Changing a minibinder against a DUF4129 domain-containing protein

The target is a DUF4129 domain-containing protein from Actinomycetes.

Target sequence: QLRADAERSARSGDWDEATVLRFRALARGLLERDLIDPAPGATAQSIARDISTAFPIESAAVRSAAASFDDVRYLRHPATEQSYSELAATDDRLVALRPELVIS

Starting binder sequence: PDLLSEEEIKKFIEENKKLAPIFLGGDKSKAERNDEKLADSLDELRKKLSPEAFEEVKNKVLGGN

In silico complex, binder last:
Amino acid sequence: QLRADAERSARSGDWDEATVLRFRALARGLLERDLIDPAPGATAQSIARDISTAFPIESAAVRSAAASFDDVRYLRHPATEQSYSELAATDDRLVALRPELVIS
Amino acid sequence: PDLLSEEEIKKFIEENKKLAPIFLGGDKSKAERNDEKLADSLDELRKKLSPEAFEEVKNKVLGGN
Repeated sequence: QLRADAERSARSGDWDEATVLRFRALARGLLERDLIDPAPGATAQSIARDISTAFPIESAAVRSAAASFDDVRYLRHPATEQSYSELAATDDRLVALRPELVIS
Repeated sequence: PDLLSEEEIKKFIEENKKLAPIFLGGDKSKAERNDEKLADSLDELRKKLSPEAFEEVKNKVLGGN
């Protein structure tokens, strides 16, 4: 639902709304898969840290995703098609990842 | 003259950290009002601190830790 709403906003050119919705969808998807367990009051940056712990290879991408959310939501910096596309790609990779694994 | 005291900065961080949680499933209208309050507070803070000090305080408010 949140991803579908984000994609609808992106098709309408509303990159700010799309960014906010897609980051929420990213976080919620991992929460629903039990891959993160954010405390009450989690911020975008704390969620990015939780994701980085679970998926270290995505650390740079999730930090960028959280920064994009904060830029739009709190710093009044407009999102762009490019920044939304990078966030959406990060979300797509996280959706595809399985919690394997762990060998260590 | 534009610097805040250490106590004023501490109060700013404590008050505004409460507004930084993102909406994952609560009342969307309340979250939007809190987001606007936080954005206004950060705009005012930017006027009172050097860019370097603003960045430090902003990171404490938005970063959680």

Every statement about binding here comes from a computed prediction, as does every structure, and nothing was measured.

Design 1. All told, the G25→K variant was predicted to bind the target no differently from the starting binder. G25, in a binder loop, had only grazed the target's R28, and the lysine found no lasting partner. Elsewhere, the binder's D43 settled against the target's R76. The loop apparently had room for a long side chain but little use for it, and the starting binder remained the parent.

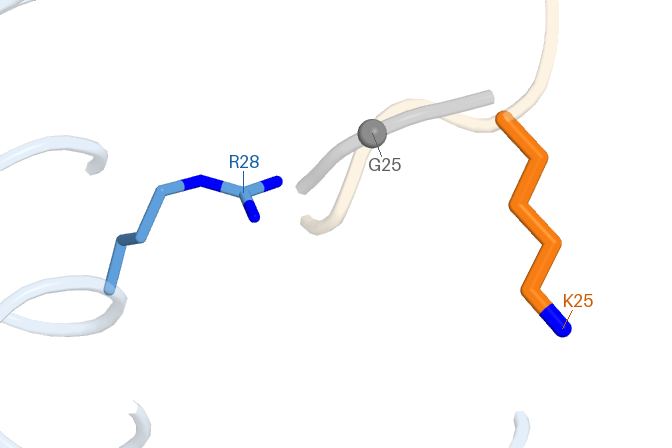
G25→K near the target's R28, with the old side chain in gray, the new one in orange and target residues in blue. The close-ups each come from a single predicted structure, whose polar contacts are dashed; some don't hold up in repeat predictions, and the text doesn't count them.

Design 2. What D35→A did, in the prediction, was boost binding. D35, in the binder's second helix, had rested on the target's R73 and Y74, forming a salt bridge with the arginine and a hydrogen bond with the tyrosine. Alanine gave up the polar bonds but kept the packing. The binder's L24 also reached the target's A27, while its I22 left the target's A44. Burying a carboxylate means stripping away its water, a cost these bonds may not have repaid, and alanine also suits a helix better. This design became the parent.

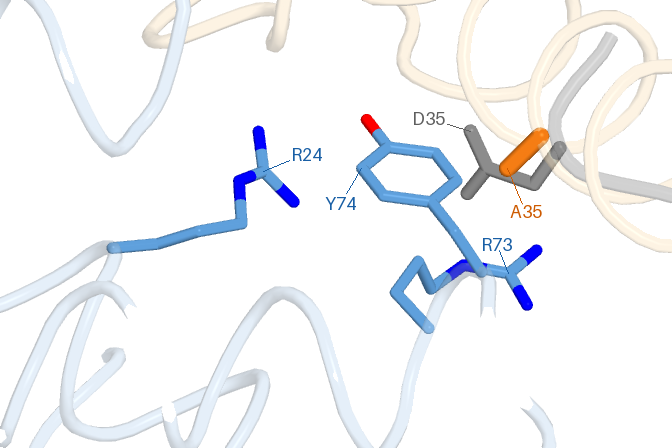
D35→A with the target's R24, R73 and Y74.

Design 3. L62→K yielded a binder expected to grip the target less firmly than the parent. L62, in the third helix, had lain against the target's D70 and Y74. The variant could not be placed reliably on the target, so its contacts were uncertain. Lysine might seem a natural partner for D70, but leucine's nonpolar cover over the tyrosine was plausibly worth more. The parent kept L62.

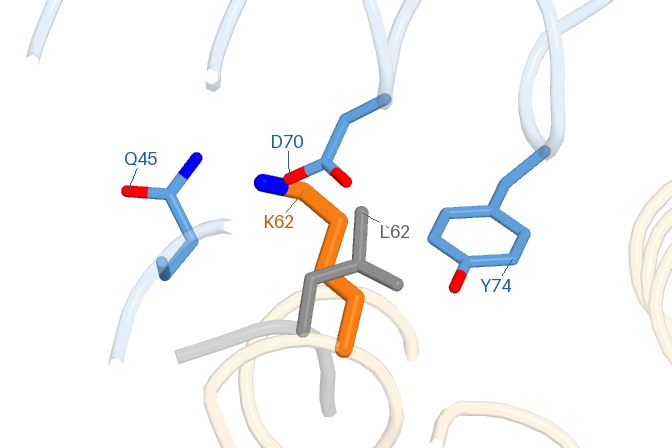
L62→K with the target's Q45, D70 and Y74.

Design 4. The binder bearing N65→T was predicted to stick to the target about as well as the parent. N65, the binder's last residue, had only brushed the target's R49, and threonine made no persistent contact. Chain ends are often mobile and wet, which probably made one small polar residue as good as another. The change was not kept.

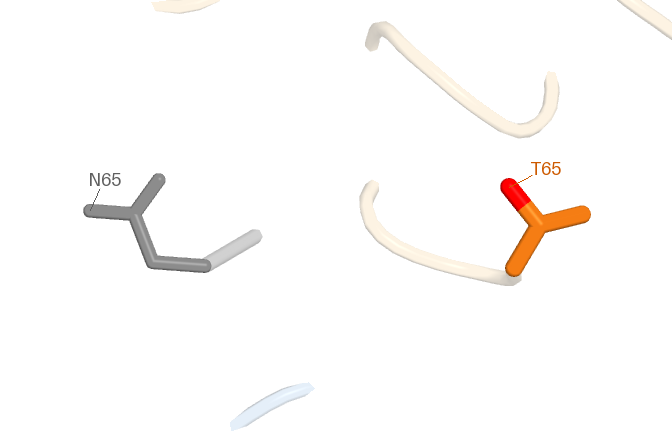
N65→T, with the old binder laid onto the new pose and no target residue near enough to draw.

Design 5. All told, the K28→I variant was modelled as binding the target far more strongly. K28, in the second helix, had held its positive charge close to that of the target's R24. Isoleucine made only glancing contact with the target's L2 and R24, while the backbone of the binder's I22 gained a hydrogen bond to R24. With so little new packing, the likely benefit was relief from repulsion, which may have freed the arginine to engage the binder's loop. The change joined D35→A in the parent.

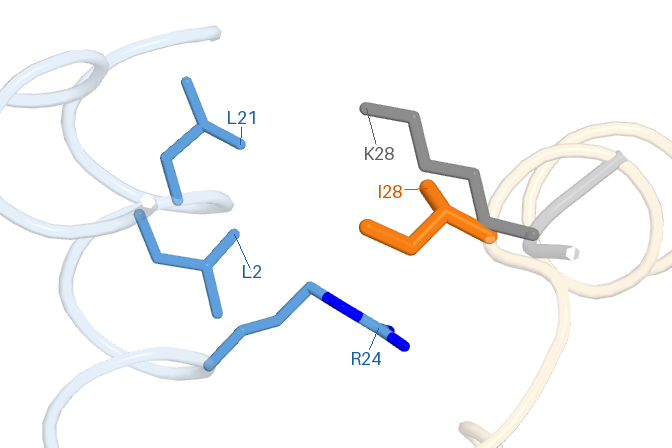
K28→I with the target's L2, L21 and R24.

Design 6. What L42→F did, basically, was leave predicted binding as it was. L42, in the second helix, had leaned on the target's Y74, and phenylalanine reached both Y74 and the neighboring L75. Either hydrophobic side chain seemed to serve, and the wider contact brought no clear advantage. The parent stayed the same.

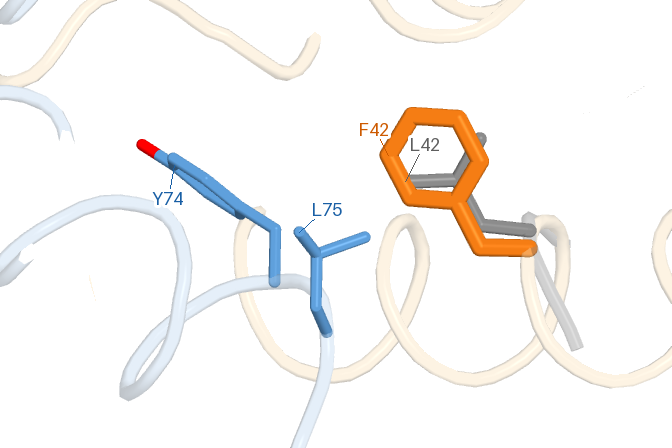
L42→F with the target's Y74 and L75.

Design 7. F54→Y gave a binder computed to hold the target less firmly than the parent. F54, in the third helix, had lightly touched the target's L75, and tyrosine did the same, but the binder's L42 lost its contact with the target's Y74. The added hydroxyl found no partner on the target, and the larger side chain may have disturbed how the binder's helices fitted together. F54 was retained.

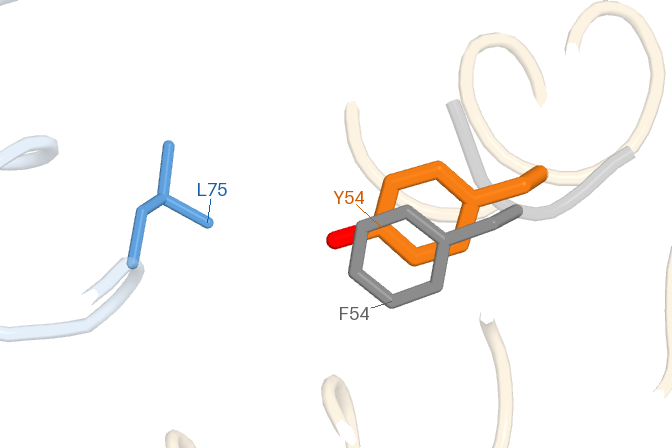
F54→Y beside the target's L75.

Design 8. The binder bearing F54→W was expected to stick to the target far worse than the parent. Tryptophan did turn the light touch on the target's L75 into real packing, but the binder's loop rearranged. Its F23 moved onto the target's A27, R28 and L31 and lost a backbone hydrogen bond to R24, while its L24 left the target's A27 and I47. Together with the tyrosine result, this suggested that position 54 had little room for anything larger than phenylalanine. The change was dropped.

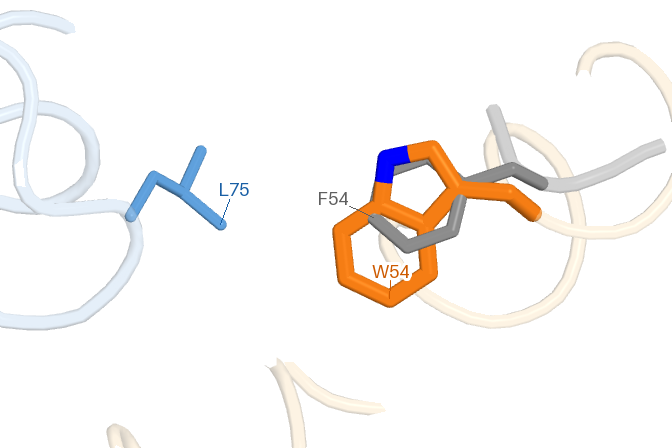
F54→W beside the target's L75.

Design 9. All told, the E32→D variant bound the target far more weakly in the prediction. E32, in the second helix, had lain along the target's R73 and formed a salt bridge with it. Aspartate paired with both R24 and R73 of the target and made a backbone hydrogen bond to R73, but no longer packed against it. The binder's I22 and F23 lost their backbone hydrogen bonds to R24, and its L24 left the target's A27. The shorter acid may have drawn R24 away from the loop, so that a new salt bridge came at a high price. The parent kept E32.

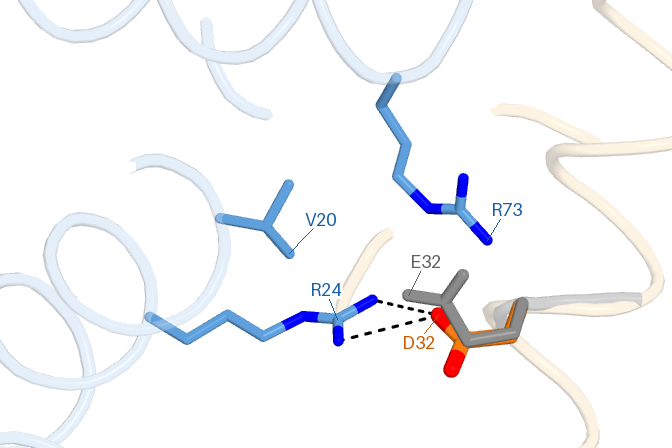
E32→D with the target's V20, R24 and R73.

Design 10. The computed effect of D43→E was to leave binding about where it was. Either acid at this second-helix position formed a salt bridge with the target's R76. Elsewhere, the binder's E32 gained a backbone hydrogen bond to the target's R73, and its F23 lost one to R24. R76 lies in a target loop and could probably adjust to either length of side chain. The parent was unchanged.

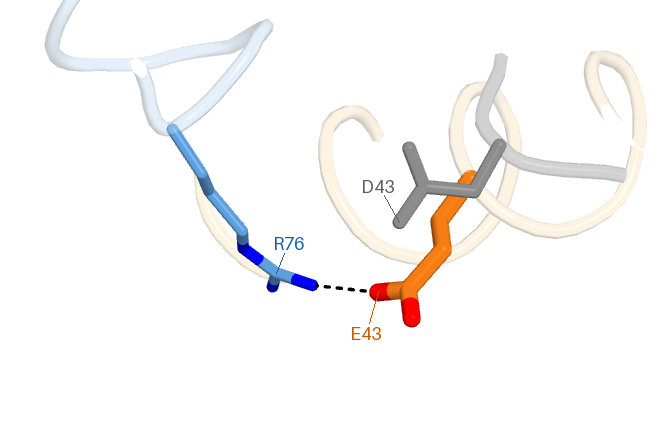
D43→E beside the target's R76.

Design 11. L38→R yielded a binder predicted to grip the target far less firmly than the parent. L38, in the second helix, had packed against the target's Y74. Arginine did so too, and the binder's L62 gained contact with the target's L75, but the backbone hydrogen bonds from the binder's I22 and F23 to the target's R24 disappeared. A positive charge probably sat poorly in this nonpolar contact, on a face already rich in arginine. The change was discarded.

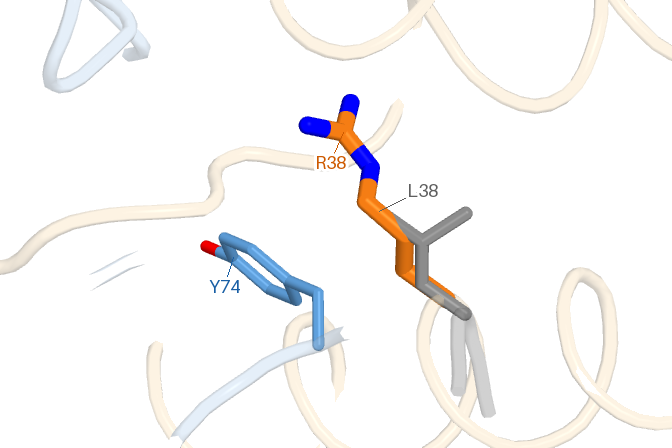
L38→R beside the target's Y74.

Design 12. The binder bearing A20→G was modelled as sticking to the target worse than the parent. A20, in the first helix, had made a backbone hydrogen bond to the target's Y74, which glycine preserved. The binder's I22 gained packing on the target's T43 and A44, and its E32 paired with R24. However, the binder's F23 lost its bond to R24, and its L24 left the target's A27 and I47. Glycine's flexibility may have loosened the helix that leads into the binding loop. A20 stayed.

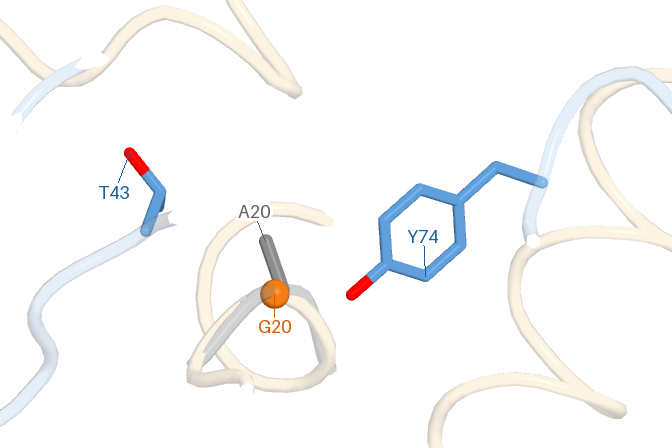
A20→G with the target's T43 and Y74.

Design 13. All told, the G63→L variant was computed to bind the target far more weakly. G63, at the end of the third helix, had made a backbone hydrogen bond to the target's R49. Leucine lost that bond and rested on the target's Q45 instead, and the binder's F23 and L24 shifted as they had with F54→W. Glycine can adopt backbone angles that are costly for other residues, and the approach to R49 may have depended on that freedom. The parent kept G63.

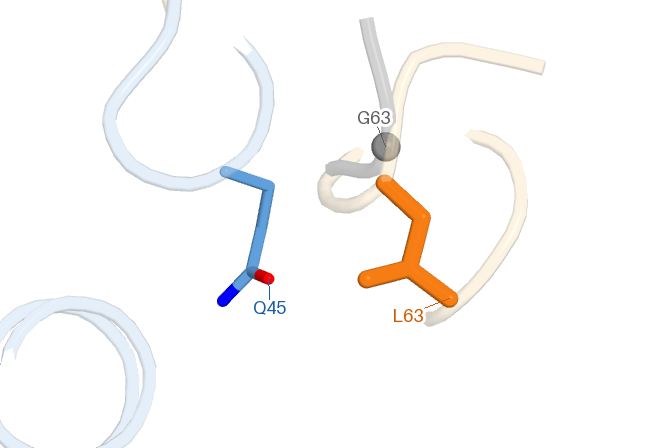
G63→L beside the target's Q45.

Design 14. What L24→E did was greatly boost predicted binding. L24, in the binder's loop, had packed on the target's A27 and I47 and made a backbone hydrogen bond to R28, whereas glutamate had no lasting target contact. The binder's F23 moved onto A27 and R28, and its I22 onto the target's T43. The binder also lost backbone bonds from A20 to the target's Y74 and from F23 to R24, along with the packing of L42 on Y74. These contacts did not explain the gain well, since F23 had moved similarly in designs predicted to be much weaker. Longer-range attraction to the target's arginines may have contributed. This design became the parent.

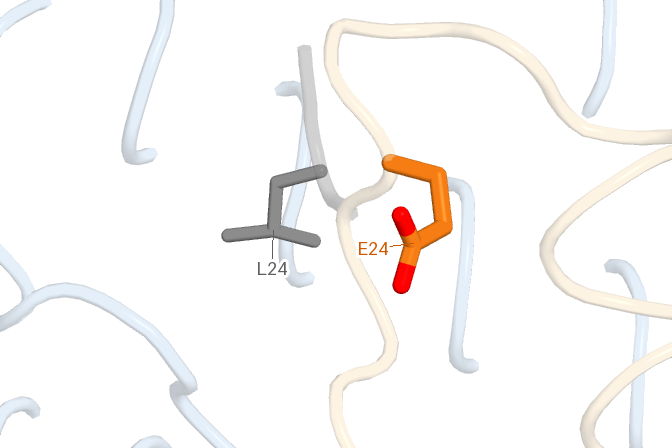
L24→E, with the old binder laid onto the new pose and no target residue near enough to draw.

Design 15. E32→G produced a binder expected to hold the target far less firmly than the parent. In this parent, E32 formed salt bridges with the target's R24 and R73 and packed along R73. Glycine kept only the backbone hydrogen bond to R73. The binder's A20 and L42 regained contact with the target's Y74, while its F23 left the target's L31. Since aspartate had also fared badly, the site seemed to need glutamate's length as well as its charge, and glycine may have weakened the helix too. E32 was retained.

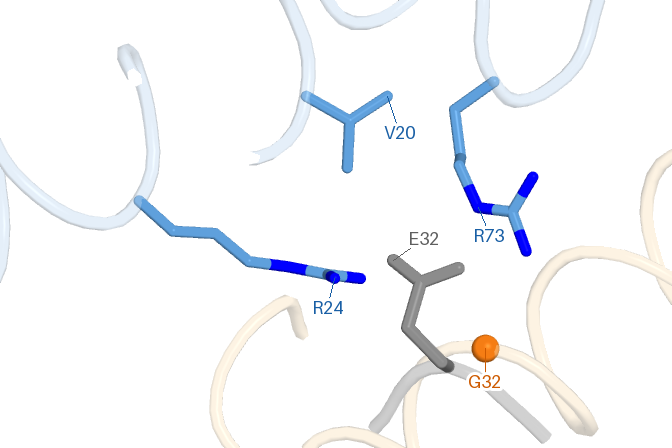
E32→G with the target's V20, R24 and R73.

Design 16. The binder bearing K58→D was predicted to stick to the target far worse than the parent. K58, in the third helix, had rested on the target's L75, and so did aspartate. The binder's A20 regained its backbone bond to the target's Y74, and its E32 packed on R24, so the contacts offered no clear reason for the drop. Lysine's long hydrocarbon stem may suit a leucine neighbor better than a short, charged carboxylate does. The change was not kept.

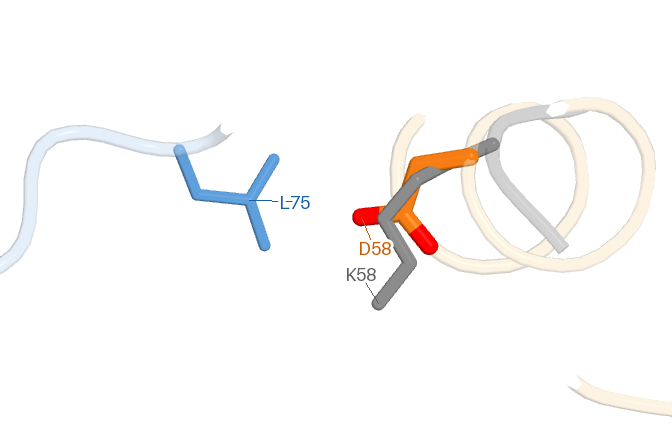
K58→D beside the target's L75.

The best design overall was design 14, which carried D35→A, K28→I and L24→E. It was predicted to bind far more strongly than the starting binder, and its interface was modelled with confidence.

Final binder sequence: PDLLSEEEIKKFIEENKKLAPIFEGGDISKAERNAEKLADSLDELRKKLSPEAFEEVKNKVLGGN

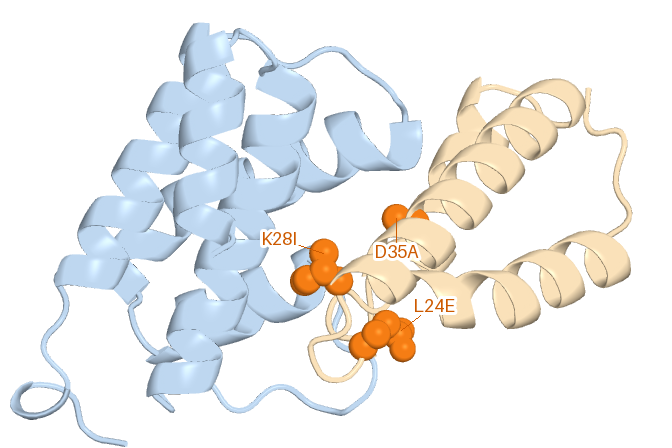
The whole final complex, with the target in pale blue, the binder in pale orange and the side chains that differ from the start as orange spheres.

The predictions favored a binder that covered the target's nonpolar patches while accommodating its arginines. In the binder's loop, hydrophobic I22 lay on the target's F23, T43, I47 and F69, with backbone bonds to R24 and A42. The binder's aromatic F23 covered the target's A27, R28, L31, P38, A42 and I47. Around the target's Y74, the favored binder residues were nonpolar: alanine at 35 and 39, and leucine at 38 and 62. The binder's F54 and K58 met the target's L75.

The arginines were best served by acids and by keeping like charge away. The predictions favored binder glutamate specifically at 32, between the target's R24 and R73, along with uncharged isoleucine at 28 and glutamate at 24. The binder's E36, D40 and D43 paired with the target's R76, and either acid served at 43. Alanine at binder position 20 and glycine at 63 were worth keeping, while 25, 42 and 65 tolerated the changes tried.

The predictions argued against positive charge at binder positions 28, 38 and 62, aspartate at 32, 35 or 58, glycine at 20 or 32, larger rings at 54 and leucine at 63. An added contact or salt bridge was no guarantee of better predicted binding.